# Designing a minibinder for a dinitrogenase iron-molybdenum cofactor biosynthesis domain-containing protein

The target is a dinitrogenase iron-molybdenum cofactor biosynthesis domain-containing protein from Paenibacillaceae.

Target sequence: MKVAFATDDGSRVNAHFGQSPMFAVYNVTKNGGELVELRKLPAVLNQDEAGKIDCRLTAVEDCTLIFIMQIGASAAARVTRRRIMPVKVPFGSPIDEQVKRLVEMLQGKPPMWLAKVLRAEEEDTVKGEEADGTIG

Starting binder sequence: MRRLFEIVRRKLRERDPNIQLRFVKQEGDELIEGRVLLPGRRPLSMVLDREGSEVFLLVIDDDGRIYAPEDLRGSEETNAAEAAERVVRAL

Predicted starting complex, target first:
């Protein structure tokens, strides 16, 4: 599964979802996790909170989970509606520790809604290969 | 959305007069957020987010645990009843 981490340094979860300057995206399986990409977001002036949230939603739209130090309930509704689960962790939580925890969860039994989203993520990987090669 | 929020507040008080639904914020006429408080229980946030004719309900606690992702497609009264029920079940 793809997992995004709200970060300003690439190593720790230290950003609000709606204000994060980048997301570190990992591919996480029961065998471990690897960094896929650092997705940097430009500063956007003259946007209201909804516009900032929409920009970040687009940046993580292919992810199953997003790790953040904080997310407002309204932003959480927006990501959850897209079947993306926000996971709140303490400011400065090391990303590598969160990846380790996720690997352990994948080896156990995740909550039912998470298991459904993980299954959909696996299906999206197959569908994404087809869609990623198509110019629309 | 404020009318739907006030109906939910009323229905929550009917279920338990000690439940408070506190207004937190509203974004345009599409999204409204409230804080649910009951003495002795952890606080929750309730979000109602309208898109077209549908309202998305989220109930979430401060640890990020999600209790009620639900698309509501009924009347205002029906949607308020469902939202109140989901809040009570999460408490």
């Amino acid at each position: 599964m793809k997992v995004a981490f709200a970060t300003d340094d690439g190593s720790r979860v230290n950003a609000h979802f709606g204000q994060s300057p980048m997301f570190a995206v990992y591919n996480v399986t029961k065998n471990g996790g690897e960094l896929v990409e650092l997705r940097k977001l430009p500063a956007v002036l003259n946007q209201d909170e909804a516009g900032k949230i929409d920009c970040r939603l687009t940046a993580v739209e292919d992810c199953t989970l997003i790790f953040i130090m904080q997310i407002g309930a309204s932003a959480a509704a927006r990501v959850t509606r897209r079947r993306i689960m926000p996971v709140k962790v303490p400011f400065g939580s090391p990303i590598d520790e969160q990846v380790k925890r996720l690997v352990e969860m994948l080896q156990g039994k995740p909550p039912m809604w998470l298991a459904k989203v993980l299954r959909a993520e696996e299906e999206d990987t197959v569908k994404g290969e087809e869609a990623d090669g198509t110019i629309g | 959305m404020r009318r739907l929020f006030e109906i939910v507040r009323r229905k929550l008080r009917e279920r338990d007069p000690n439940i408070q639904l506190r207004f937190v914020k509203q974004e345009g006429d599409e999204l409204i957020e409230g804080r649910v408080l009951l003495p002795g229980r952890r606080p929750l946030s309730m979000v109602l987010d309208r898109e077209g004719s549908e309202v998305f309900l989220l109930v979430i606690d401060d640890d990020g645990r999600i209790y009620a992702p639900e698309d509501l497609r009924g009347s205002e009264e029906t949607n308020a009843a469902e939202a109140a029920e989901r809040v009570v079940r999460a408490l």

Every structure here, and every effect on binding, is a computed prediction rather than a measurement.

## E33->V

Binder E33, on strand 2, rests against target A73. According to the prediction, the E33->V variant binds worse than its parent, the best design so far, which here is the starting sequence. The model cannot place it reliably on the target. Valine might seem a natural neighbor for alanine, but the glutamate's reach or polarity probably matters here.

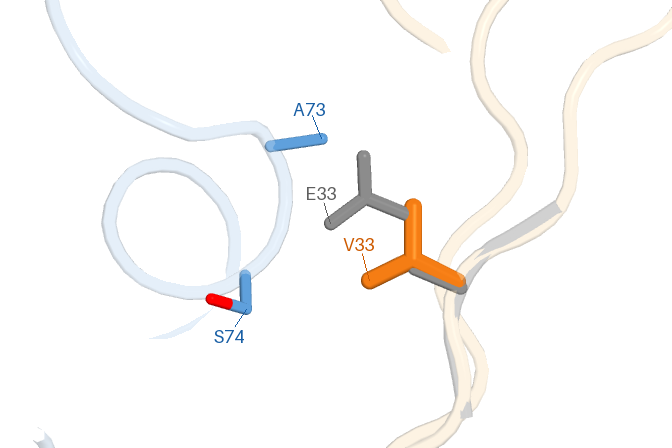
E33->V laid onto the parent's pose near target A73 and S74, with the old side chain gray, the new one orange and target residues blue. Here and below, any dashes link polar atoms that lie close in one sampled model; only those that persist from model to model count as bonds in the text.

## K25->H/E33->L

Binder K25, on strand 1, forms a salt bridge with target E49 and a hydrogen bond to S74, while binder E33 lies against A73. With K25->H/E33->L in place, predicted binding falls. Again, no dependable pose emerges. Histidine is shorter than lysine and mostly uncharged, and leucine cannot hydrogen-bond through its side chain, so either swap could be responsible.

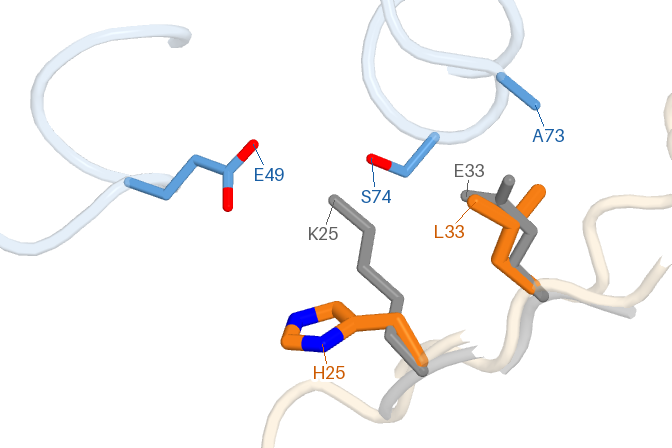
K25->H/E33->L laid onto the parent's pose, with target E49, A73 and S74.

## E27->F

Binder E27, on strand 1, sits close to target E49, another negative charge. Once E27->F is made, the binder is expected to grip the target far more tightly than the parent does.

The phenylalanine settles against target E49, A50, I53 and S74. Nearby, binder K25 now leans on E49, binder E30 gains a salt bridge with target R78, and binder E33 hydrogen-bonds to the backbone of S74. The swap probably does two jobs, removing a repulsion and covering a partly hydrophobic patch. This variant becomes the parent.

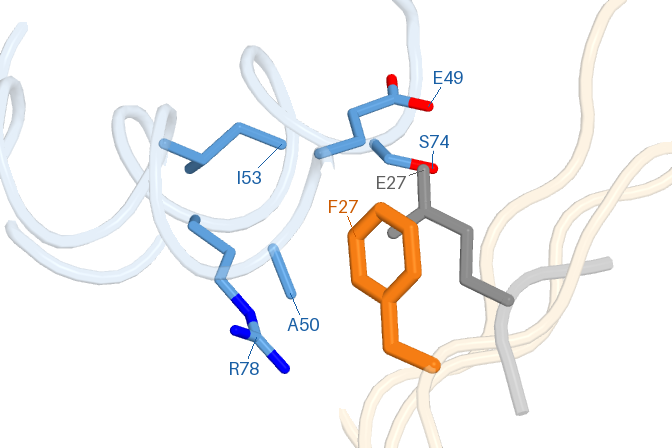
E27->F with target E49, A50, I53, S74 and R78.

## D49->A/L58->I

Binder D49, on strand 3, makes a salt bridge with target R78. Binder L58, on strand 4, covers target A76, A77 and T80. For D49->A/L58->I, computed affinity worsens sharply, and the binder's position becomes uncertain. Alanine gives up the charge pairing, while isoleucine branches closer to the backbone than leucine and may fit the helix poorly. Their effects cannot be separated.

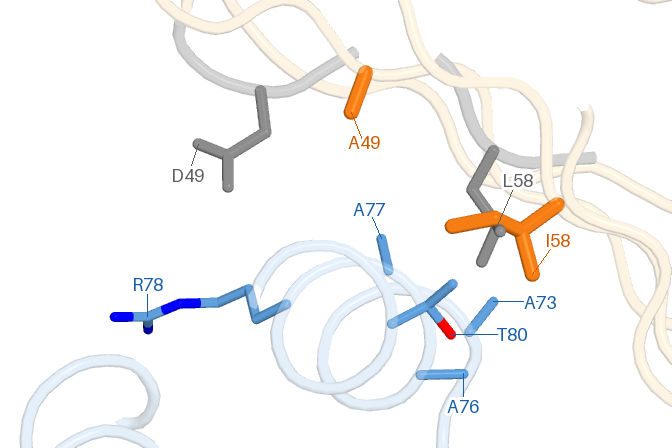
D49->A/L58->I with target A73, A76, A77, R78 and T80.

## N18->R/G64->V

Binder N18 and G64 lie in loops, and neither has a lasting contact with the target. Of the parent and the N18->R/G64->V variant, the better predicted binder is the variant.

R18 stays out of contact, but V64 nestles against target I71, P86 and K88, and binder D62 gains a backbone hydrogen bond to target Q70. Extending the interface with a hydrophobic side chain is a plausible explanation, although neither swap is tested alone. Both carry forward.

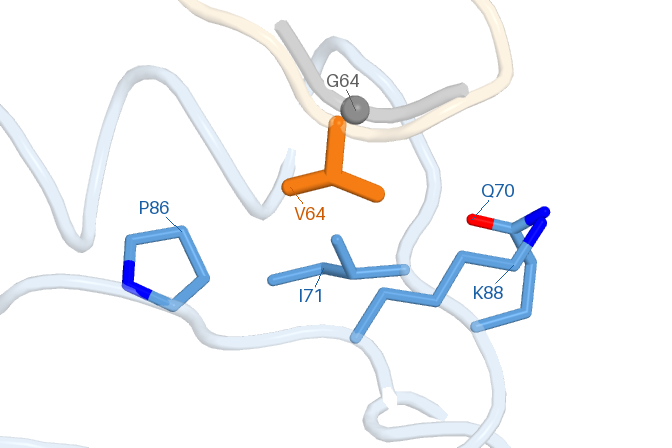
G64->V with target Q70, I71, P86 and K88.

## V47->M/V64->M

Binder V47, on strand 3, sits against target A73, S74 and A77, and binder V64 against I71, P86 and K88. In the model, V47->M/V64->M appears highly detrimental to binding. The variant has no trustworthy pose. Methionine is also hydrophobic but is longer and more flexible, so it may crowd one or both sites.

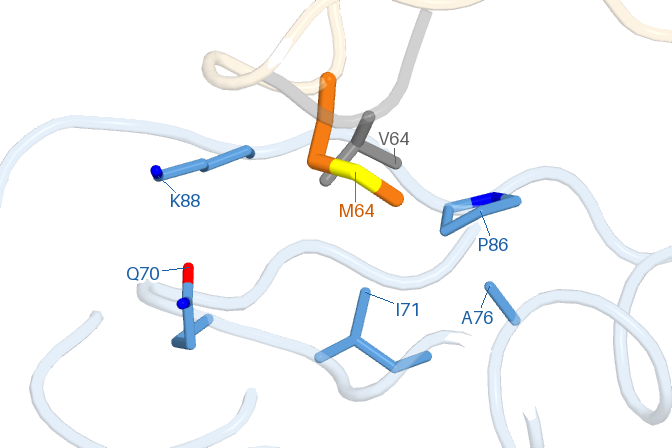
V64->M with target Q70, I71, A76, P86 and K88.

## F27->Q

Binder F27 covers target E49, A50, I53 and S74. The prediction has the F27->Q variant binding worse than the parent.

Glutamine only grazes A50, I53, S74 and R78. Binder K25 no longer leans on E49, and binder E30 loses its salt bridge with R78. Since glutamine is neutral, avoiding a negative charge seems to be only part of what position 27 needs; hydrophobic bulk probably matters too.

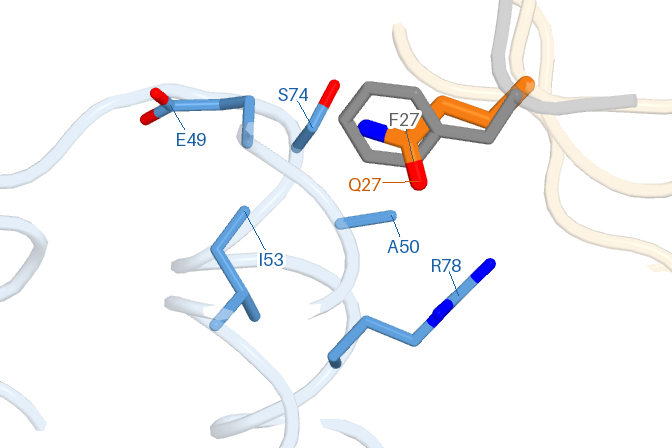
F27->Q with target E49, A50, I53, S74 and R78.

## L31->I

Binder L31, on strand 2, rests on target S74 and R78. With L31->I in place, modelled binding falls steeply.

Isoleucine keeps the R78 contact but loses S74, and binder F27 comes away from I53 and S74. Leucine and isoleucine are isomers, so this points to shape. Moving the branch probably disturbs both this residue's fit and the seating of the nearby ring.

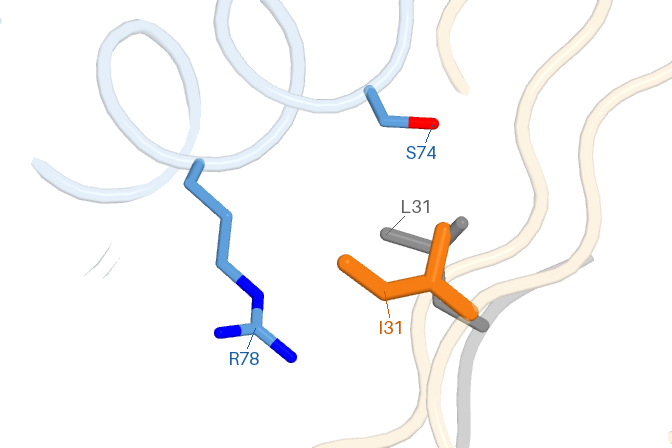
L31->I with target S74 and R78.

## F27->V/F56->R

Binder F27 lies over target E49, A50, I53 and S74, and binder F56, on strand 4, over A77, T80 and R81. Once F27->V/F56->R is made, the predicted grip is far looser than the parent's.

V27 merely brushes A50, S74 and R78, and R56 touches only R81. Valine may be too small for its patch, while the new arginine trades hydrophobic cover for a positive charge beside another. Either could account for the drop.

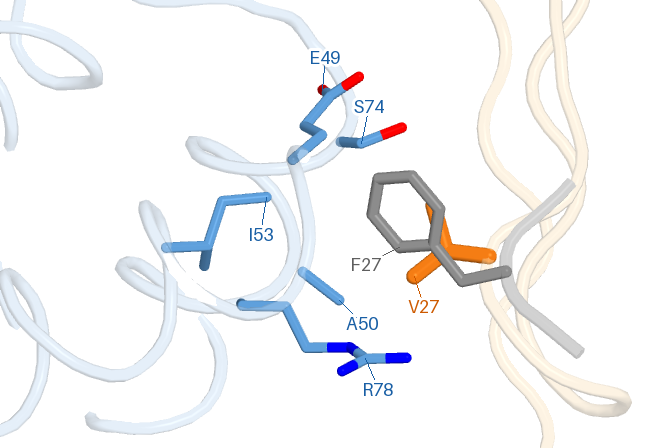
F27->V with target E49, A50, I53, S74 and R78.

## S45->N

Binder S45, on strand 3, makes glancing contact with target A73. After S45->N, expected affinity is essentially maintained. Asparagine sits more fully against A73, but a polar amide probably gains little from meeting a methyl group. The parent keeps its serine.

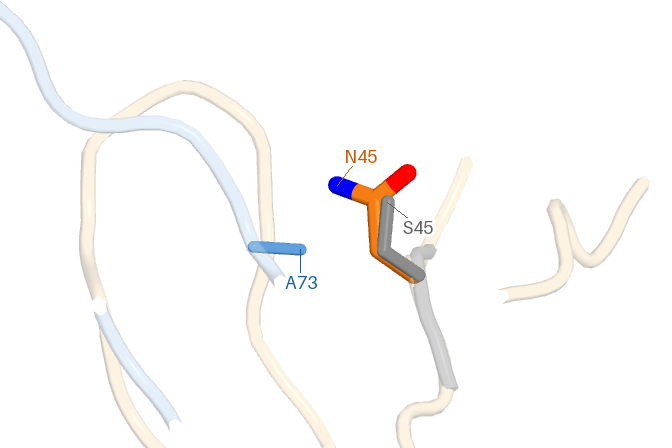
S45->N with target A73.

## E33->K/E51->A

Binder E33 touches target A73 and hydrogen-bonds to S74, including its backbone. Binder E51, on strand 3, lies against target R81 and forms a salt bridge with it. Between the parent and E33->K/E51->A, the model favors the parent by a wide margin.

The variant cannot be placed with any certainty. Lysine cannot accept hydrogen bonds as glutamate does, and alanine cannot pair with R81. The earlier valine result makes position 33 a suspect, though both swaps may contribute.

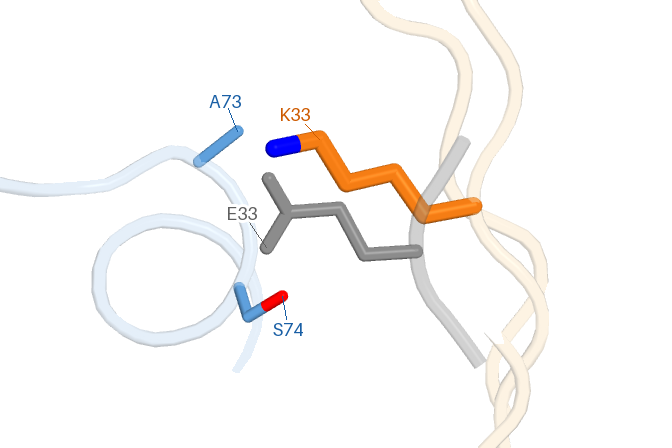
E33->K with target A73 and S74.

## E54->K/P69->Q

Binder E54, on strand 4, has no persistent target contact, and binder P69, on strand 5, just skims target T80. By the calculation, E54->K/P69->Q appears beneficial to binding.

K54 remains out of contact and Q69 still only skims T80, so the contacts do not explain the gain. Both swaps pass into the new parent.

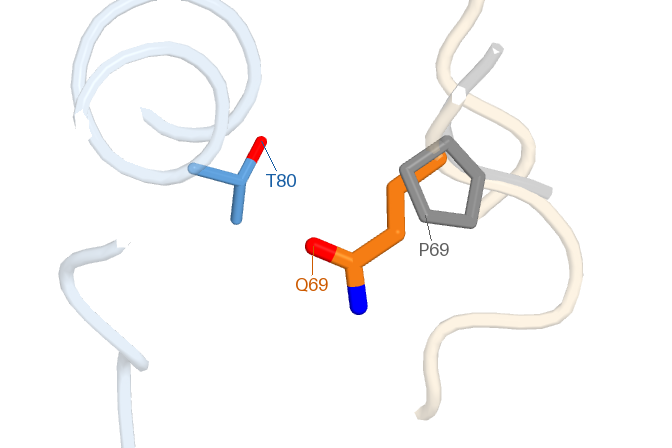
P69->Q with target T80.

## D49->F/E51->R

Binder D49 forms salt bridges with target R78 and R81, and binder E51 pairs with R81. According to the prediction, the D49->F/E51->R variant binds worse than the parent.

F49 lies against both arginines and R51 against R81, but the salt bridges are gone. Farther away, binder K25 loosens from target E49, and binder F27 from E49 and I53. Simply touching these arginines seems a poor substitute for offering them an opposite charge.

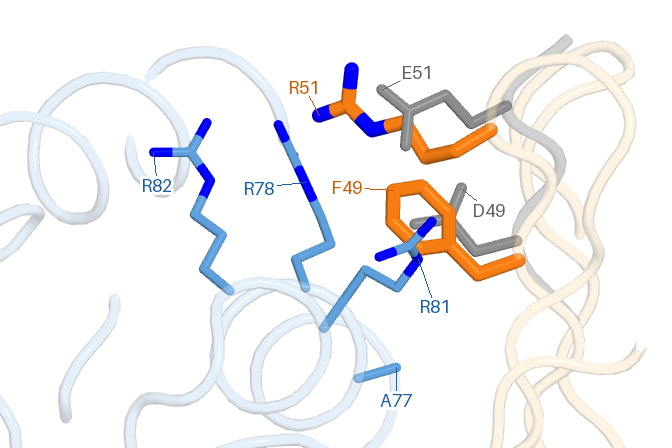
D49->F/E51->R with target A77, R78, R81 and R82.

## E51->L

Binder E51 makes a salt bridge with target R81. With E51->L in place, predicted binding stays about level, and the parent is retained.

Leucine rests against R81, perhaps using the arginine's hydrocarbon stem. This salt bridge seems dispensable, possibly because binder D49 is still there to pair with R81. That shifts suspicion in E33->K/E51->A further toward position 33.

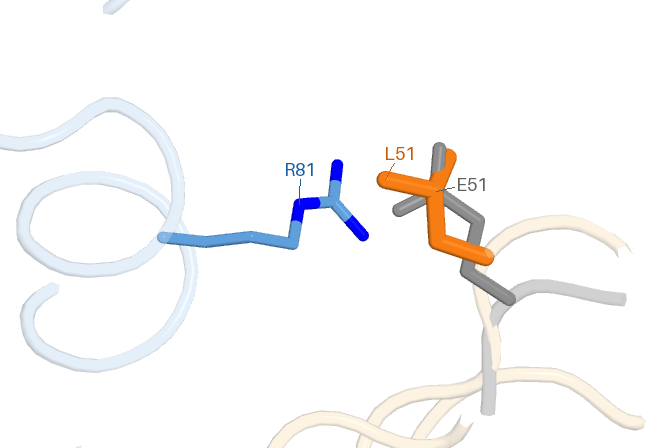
E51->L with target R81.

## F27->L/E51->D

Binder F27 contacts target E49, A50, I53 and S74, while binder E51 pairs with R81. Once F27->L/E51->D is made, the binder is expected to hold the target about as tightly as the parent does.

L27 touches E49, I53 and S74 only lightly, and D51 meets R81 without a salt bridge. These thinner contacts do not explain the level result. Still, it suggests that a sizeable hydrophobic residue can serve at 27 without being aromatic. Neither swap is kept.

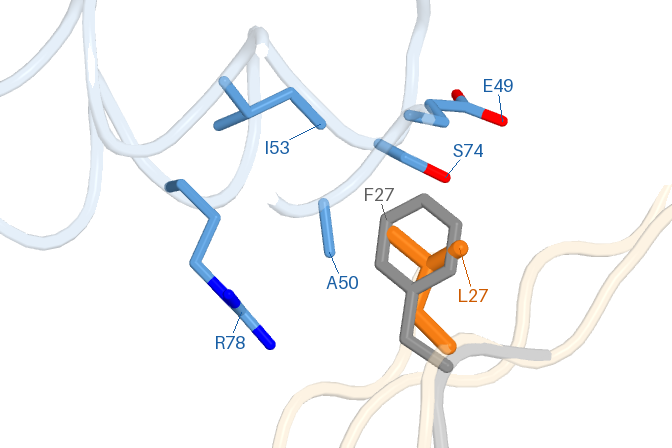
F27->L with target E49, A50, I53, S74 and R78.

## K25->R

Binder K25 leans on target E49 and forms a salt bridge with it. For K25->R, computed affinity is roughly maintained. Arginine only grazes E49 and S74, so a positive charge in the neighborhood may be enough without a close pairing. Lysine stays in the parent.

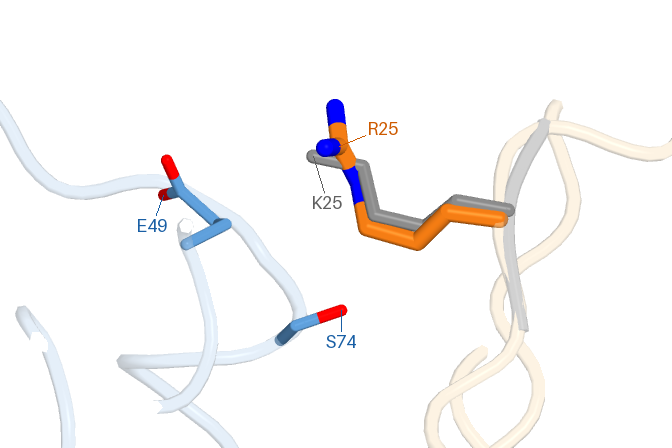
K25->R with target E49 and S74.

## E30->D/D49->S

Binder E30, on strand 2, makes a salt bridge with target R78, and binder D49 pairs with both R78 and R81. Of the parent and the E30->D/D49->S variant, the better predicted binder is the parent.

D30 has no lasting contact, S49 only brushes R81, and binder F27 slips off I53 and S74. Aspartate keeps the charge at 30 but is probably too short, while serine discards the charge at 49. Together they strip R78 of both acidic partners, which likely explains the loss.

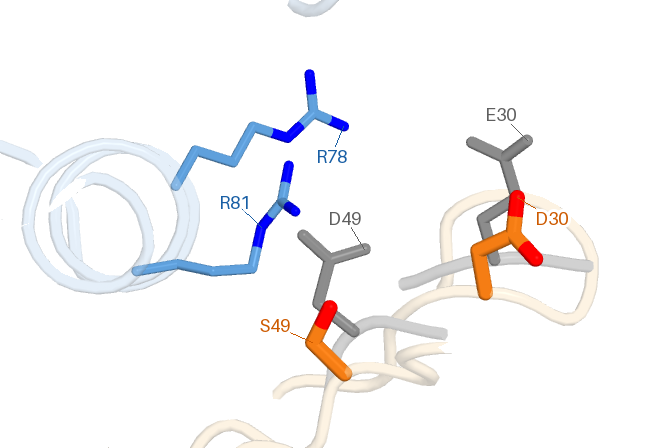
E30->D/D49->S with target R78 and R81.

## V47->A/L58->M

Binder V47 contacts target A73, S74 and A77, and binder L58 contacts A76, A77 and T80. In the model, V47->A/L58->M appears strongly detrimental to binding.

A47 reaches only A73. M58 keeps leucine's partners and adds A73, while binder E30 loses its salt bridge with R78. Alanine may leave a hollow that methionine cannot make up for, or methionine may itself shift the binder on the helix.

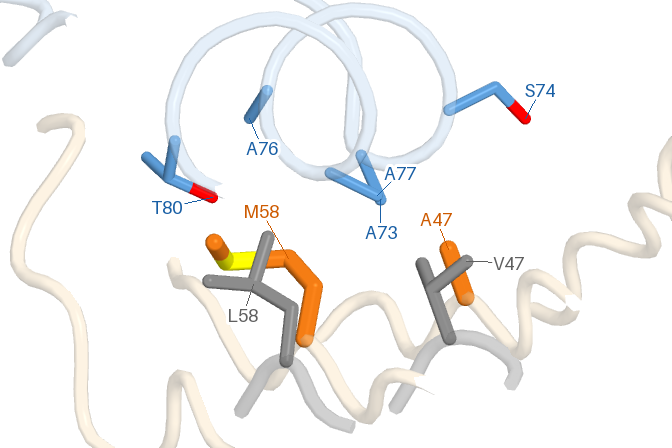
V47->A/L58->M with target A73, S74, A76, A77 and T80.

## E33->R/V47->T

Binder E33 touches target A73 and hydrogen-bonds to S74, while binder V47 sits against A73, S74 and A77. The prediction has the E33->R/V47->T variant binding far worse than the parent.

No reliable pose is found. Arginine donates hydrogen bonds where glutamate accepts them, and threonine keeps valine's shape but brings a hydroxyl to a largely nonpolar spot. Either or both could be at fault.

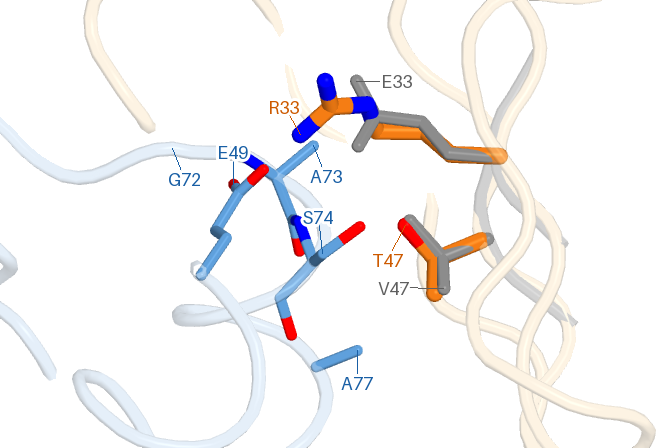
E33->R/V47->T laid onto the parent's pose, with target E49, G72, A73, S74 and A77.

## The final design

The best design overall carries N18->R/E27->F/E54->K/G64->V/P69->Q. It is predicted to bind far better than the starting sequence, with a confidently modelled interface.

Final binder sequence: MRRLFEIVRRKLRERDPRIQLRFVKQFGDELIEGRVLLPGRRPLSMVLDREGSKVFLLVIDDDVRIYAQEDLRGSEETNAAEAAERVVRAL

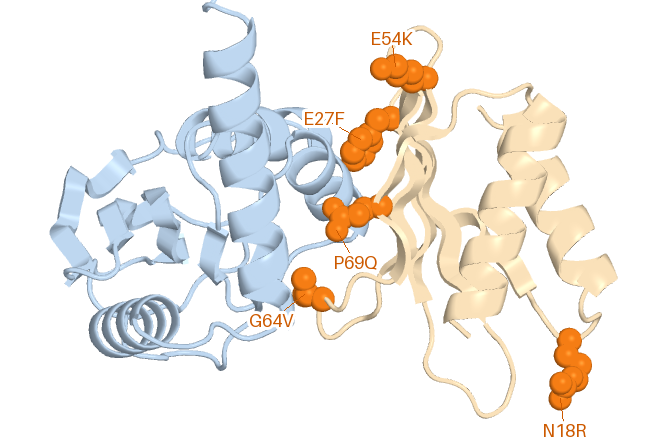
The whole final complex, with the target pale blue, the binder pale orange and side chains that differ from the start as orange spheres.

## What this target wants from a binder

The predictions favor a sheet that lays well-fitted hydrophobic side chains along the target helix bearing A73, S74, A76, A77 and T80. Binder L31, V47, F56, L58 and I60 supply them. Even isoleucine at 31 is strongly disfavored. Swaps at 47, 56 and 58 all fare badly, though only as parts of pairs, and I60 is untested.

At binder position 27, facing target E49, A50 and I53, they favor a large hydrophobic residue. Phenylalanine gives the clearest single gain, and leucine appears tolerated alongside E51->D. Glutamate and glutamine are best avoided, and valine may be too small.

Around this core, the model prefers glutamate at binder 33 for hydrogen bonds to target S74; every variant replacing it loses a reliable pose. Lysine or arginine suits binder 25, near target E49. Acidic binder residues E30 and D49 serve target R78, with D49 also reaching R81, and paired swaps that remove these bridges are disfavored. Binder positions 45 and 51 are more forgiving.

At the loop edge, the favored design sets binder V64 against target I71, P86 and K88, supported by backbone hydrogen bonds from binder D62 to Q70 and K88 and a salt bridge from binder D63 to K88. Overall, the predictions favor covering open hydrophobic patches and avoiding like charges face to face, while preserving the exact side-chain shapes that already fit the helix.